Interviewer: What is the target, and where does the binder sit?

Designer: It is an archease domain-containing protein from unclassified Candidatus Dependentiae. The binder, a nanobody, sits against a helix and the neighboring strands and loops. All structures and binding changes here are computed, not measured.

Interviewer: The target sequence is: MKSYYLKEHTADVRLVLQADTLQELFLVAIEGMNNFIKKDFQILKEKDFSIKQNIEISSIDSTSLLIDFLNEILTLMQINTAIFSKIDFLFLAETRLEATIYGFKTNFFDQDIKAVTYHEAQIIKDKNGLLNVTIIFDI

The starting nanobody is: QVQLVESGGGLVQPGGSLRLSCAASRSLSDFLFTGWYRQAPGKERESVASHARRNRTYYADSVKGRFTISRDNAKNTVYLQMNSLKPEDTAVYYCTTFDRPDRERSWGQGTQVTVSS

Numbering runs sequentially along each chain. In the first trial, assume A52R/R103W is introduced. The binder's Ala52, in CDR2, only grazes target Thr75, while Arg103, in CDR3, lies against target Asp112 and forms a salt bridge with it. Is binding predicted to drop?

Designer: Yes, sharply. The variant cannot be placed reliably, so its contacts are unknown. Both side chains grow, which may crowd the interface, but neither can be singled out.

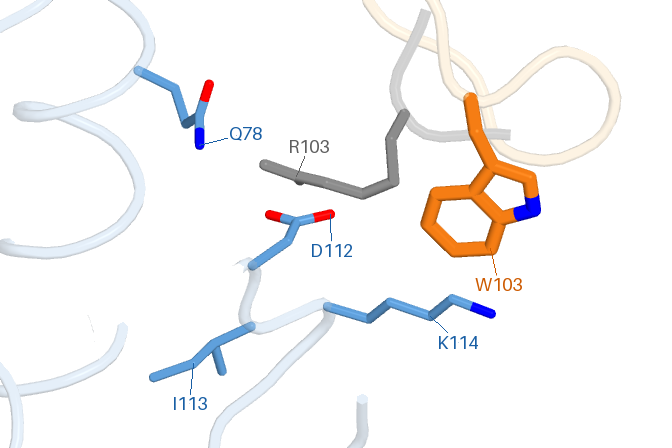
R103W overlaid on the earlier pose, with the old side chain gray, the new one orange, and target residues including Asp112 and Lys114 blue. Here and below, any dashes link polar atoms that lie close in one sampled model; a bond that most other predictions lack is treated as absent in the text.

Interviewer: The binder's Arg56, in CDR2, hydrogen-bonds to the target's Glu56 backbone and pairs with Glu72. Pro101, in CDR3, has no steady partner. True or false: R56Y/P101W would favor binding.

Designer: False; it is predicted to disfavor binding heavily. No trustworthy pose emerges. Tyrosine cannot replace arginine's charge, a plausible cost, though the tryptophan may contribute.

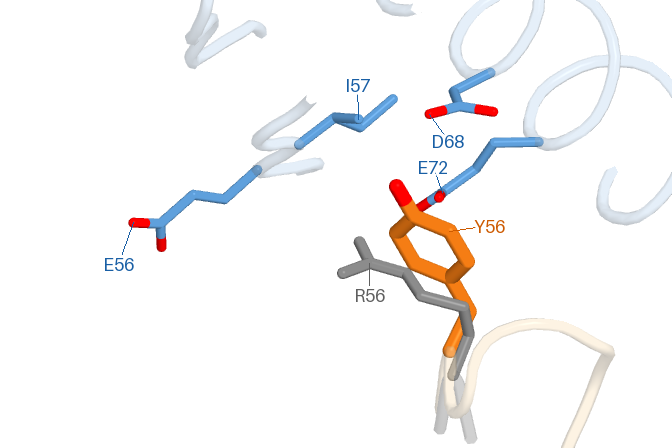
R56Y overlaid on the earlier pose, near target Glu56 and Glu72.

Interviewer: Arg54, in CDR2, forms a salt bridge with target Asp68. After R54G, does binding go down?

Designer: Yes, predicted binding goes down. The pose is uncertain; losing the bridge or loosening the loop with glycine could be responsible.

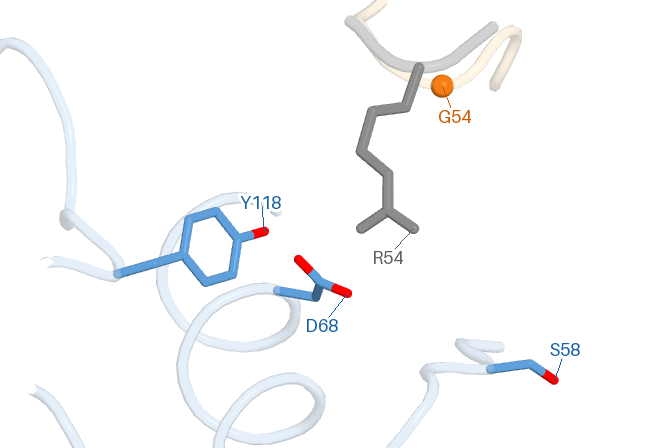
R54G with target Ser58, Asp68 and Tyr118.

Interviewer: Ser50, in CDR2, rests against target Ile79, and binder Arg103 pairs with target Asp112. Suppose someone swaps in S50Y/R103Q. Is that an upgrade?

Designer: No, a predicted downgrade. With no dependable pose, I cannot separate the tyrosine's added bulk from the arginine's lost charge.

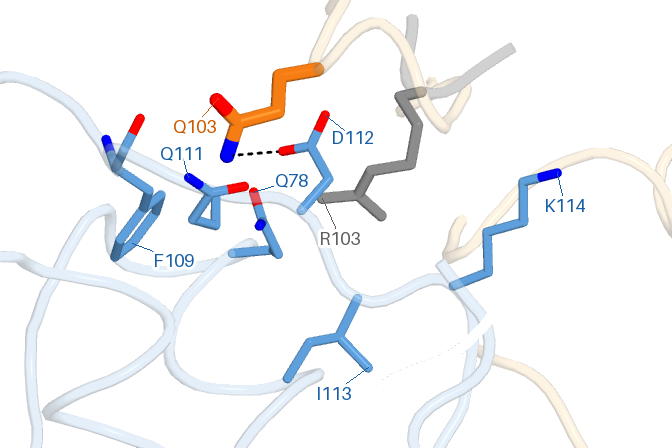
R103Q near target Gln78, Asp112 and Lys114.

Interviewer: The binder's Arg56 holds target Glu56 and Glu72. Tyr58, also in CDR2, hydrogen-bonds to Glu72 and lies against it, Leu76 and Ile79. Is R56P/Y58R predicted to bind more strongly?

Designer: No, it is predicted to bind far more weakly. Its placement is unresolved, but replacing both partners of Glu72 probably hurts, and proline may distort the loop.

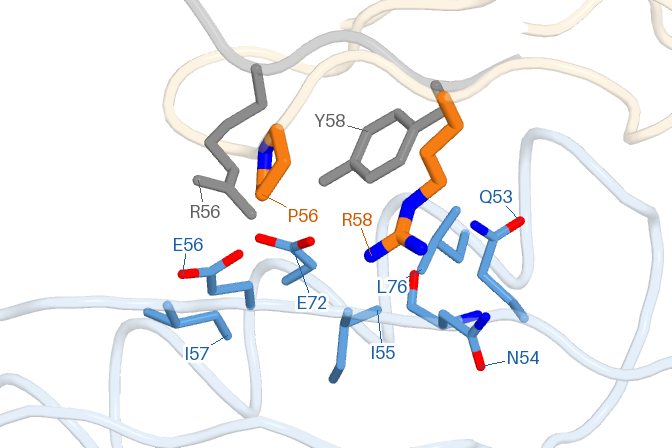
R56P/Y58R overlaid on the earlier pose, near target Glu56, Glu72 and Leu76.

Interviewer: Arg105, in CDR3, hydrogen-bonds to the backbone of target Gln78. Assume R105V is introduced. Is binding predicted to drop?

Designer: Yes, steeply. The model settles on no clear pose. Valine's short side chain cannot donate that hydrogen bond, which may explain the loss.

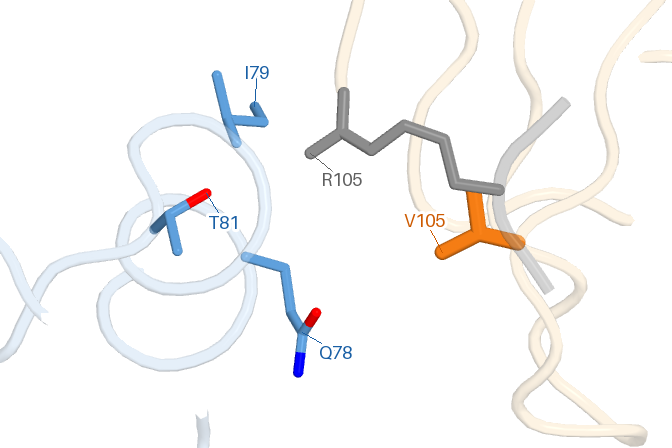
R105V with target Gln78, Ile79 and Thr81.

Interviewer: Return to binder Ser50, beside target Ile79. True or false: relative to the running best, still the starting design, S50F would favor binding.

Designer: False; predicted binding is about the same, so serine stays. Phenylalanine also touches Ile79, and its extra hydrophobic surface apparently adds little.

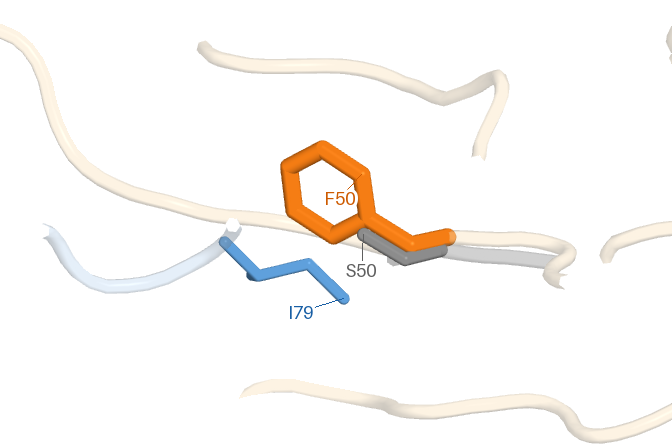
S50F beside target Ile79.

Interviewer: The binder's Pro101 lacks a steady contact, and its Arg103 bridges to target Asp112. After P101E/R103N, does binding go down?

Designer: No, predicted binding goes up, and this becomes the running best. Glu101 forms a salt bridge with target Lys114 and hydrogen-bonds to it through its own backbone, while Asn103 still touches Asp112. The new charge pair may outweigh the old one, but the mutations share the credit.

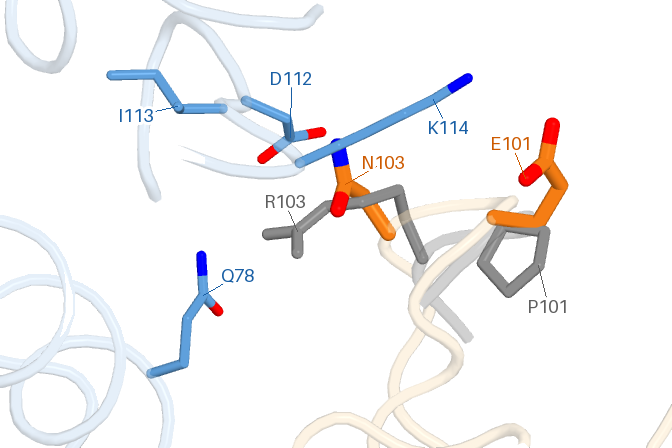
P101E/R103N near target Asp112, Ile113 and Lys114.

Interviewer: Leu32, in CDR1, leans on target Thr75 and Gln78. Suppose someone swaps in L32K. Is that an upgrade?

Designer: Yes, a large predicted upgrade, and it is carried forward. Lys32 keeps the Thr75 contact and hydrogen-bonds to Gln78, so a long chain with a polar tip seems to suit this polar patch. Meanwhile, binder Asn103 trades its contact with Asp112 for a hydrogen bond to the target's Ile113 backbone, and binder Glu101 loses its salt bridge.

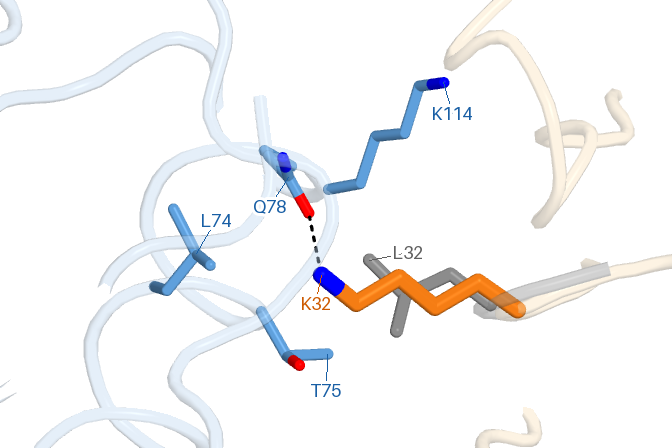
L32K near target Thr75, Gln78 and Lys114.

Interviewer: The binder's Arg105 still bonds to the target's Gln78 backbone. Is R105F predicted to bind more strongly?

Designer: No, the prediction is much weaker binding. The pose shifts: Phe105 touches target Gln78, Thr81, Asn107 and Phe109, and its backbone bonds to Asn107. Other contacts form around Ile79 and Thr81, but the binder loses Lys32's hydrogen bond, Ser50's packing and Arg54's salt bridge. The rearrangement apparently costs more than it returns.

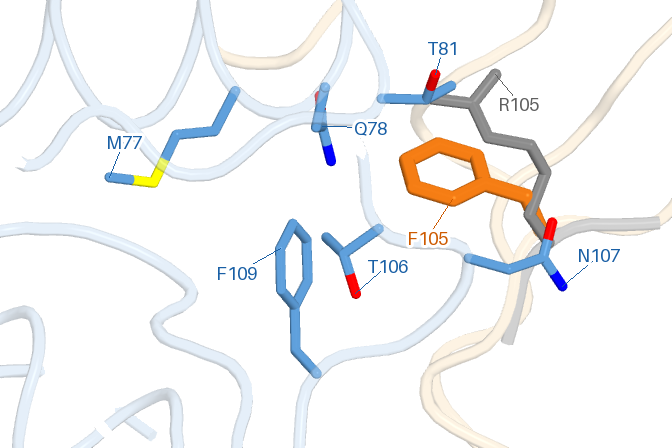
R105F near target Gln78, Thr81, Asn107 and Phe109, with the old binder overlaid on the new pose.

Interviewer: The binder's Lys32 touches target Thr75 and bonds to Gln78, which Phe98 in CDR3 also contacts. Assume K32L/F98H is introduced. Is binding predicted to drop?

Designer: Yes, it is predicted to drop. Both new residues touch Gln78, but the lysine's hydrogen bond is gone. Binder Glu101 regains its salt bridge, and Asn103 returns from target Ile113 to Asp112. Undoing L32K probably matters; histidine's own effect is unclear.

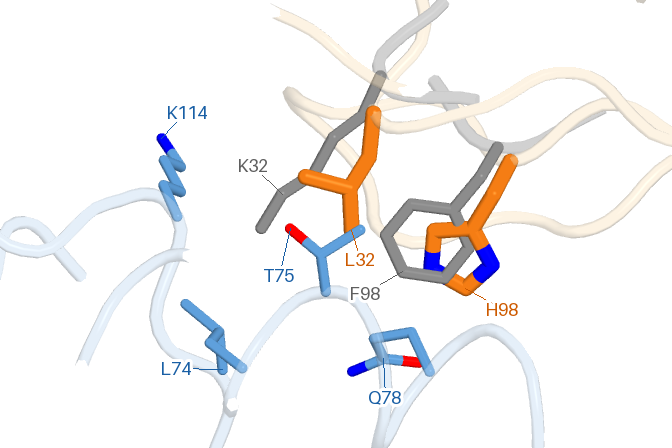
K32L/F98H near target Thr75 and Gln78.

Interviewer: The binder's Tyr58 spans target Glu72, Leu76 and Ile79, and its Phe98 meets Gln78. True or false: Y58E/F98L would favor binding.

Designer: False; computed binding falls a long way. There is no reliable structure to inspect. Glutamate could repel Glu72, and both aromatic surfaces are lost.

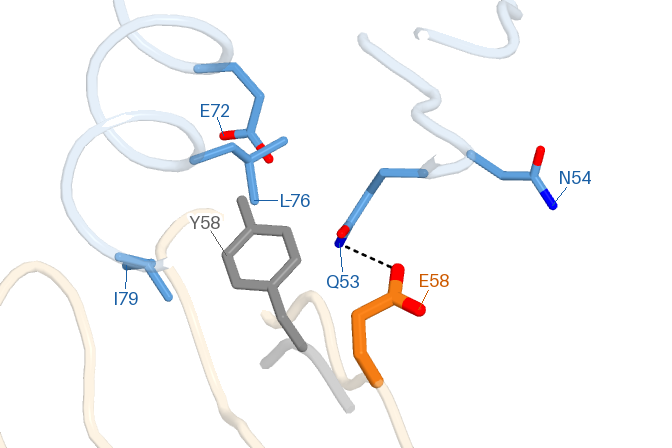
Y58E near target Glu72, Leu76 and Ile79.

Interviewer: Phe33, in CDR1, sits against target Gln78 and Ile79. After F33Y, does binding go down?

Designer: Yes, predicted binding goes down greatly. Tyr33 keeps Ile79 but loses Gln78. Its hydroxyl may fit poorly, though the contacts alone don't explain so large an effect.

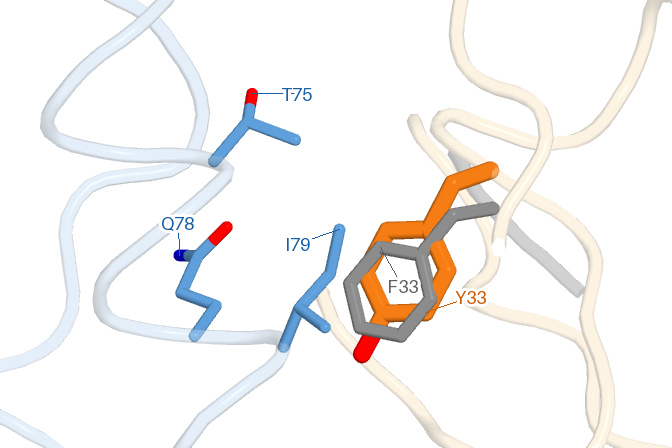
F33Y with target Thr75, Gln78 and Ile79.

Interviewer: The binder's Arg54 pairs with target Asp68, and its Arg105 bonds to the Gln78 backbone. Suppose someone swaps in R54N/R105K. Is that an upgrade?

Designer: Yes, a predicted upgrade, and the new running best. Asn54 has no stable partner, but Lys105 hydrogen-bonds to target Thr81 and the backbones of Gln78 and Ile79. Binder Tyr58 gains contact with Thr75, Asn103 regains Asp112, and Glu101 exchanges its backbone bond to Lys114 for a salt bridge. Lysine's amine plausibly suits exposed carbonyls at the helix end, although neither mutation is tried alone.

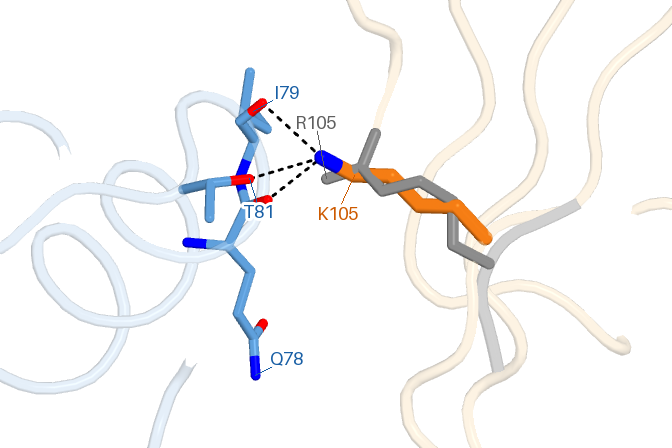
R105K with target Gln78, Ile79 and Thr81.

Interviewer: The binder's Arg56 still engages the target's Glu56 backbone and Glu72. Is R56S predicted to bind more strongly?

Designer: No, it is expected to bind more weakly, so arginine stays. Ser56 makes no lasting contact, and binder Tyr58 loses target Thr75. Serine is uncharged and probably too short to reach either of arginine's partners.

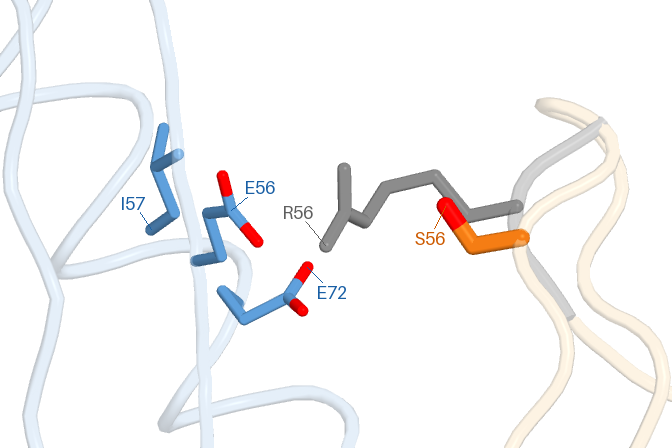
R56S with target Glu56, Ile57 and Glu72.

Interviewer: Which design is best overall?

Designer: The one carrying L32K/R54N/P101E/R103N/R105K. It is predicted to bind far better than the start, with a confidently modelled interface in which Lys32 also bonds to the target's Lys114 backbone.

Its sequence is: QVQLVESGGGLVQPGGSLRLSCAASRSLSDFKFTGWYRQAPGKERESVASHARNNRTYYADSVKGRFTISRDNAKNTVYLQMNSLKPEDTAVYYCTTFDREDNEKSWGQGTQVTVSS

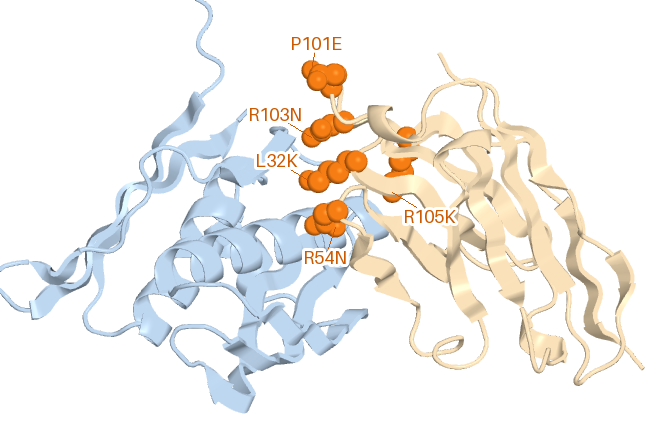
The final complex, with the target pale blue, the binder pale orange and the mutated side chains as orange spheres.

Interviewer: What does this target want from a binder?

Designer: The predictions favor aromatic packing along the target helix, especially at Gln78 and Ile79, supplied by binder Phe33, Tyr58, Phe98 and framework Tyr37. Around that core, they favor long, positive hydrogen-bond donors: Lys32 toward Gln78, Arg56 toward Glu72 and the Glu56 backbone, and Lys105 at the helix end. Binder Glu101 and Asn103, as a pair, suit the target stretch from Asp112 to Lys114.

They disfavor hydrophobic residues at binder position 105, tyrosine at 33 and glycine at 54, although the Asp68 salt bridge can be given up in R54N/R105K. Every variant replacing Arg56 or Tyr58 fares worse, though Tyr58 never changes alone, and phenylalanine at 50 brings no predicted gain.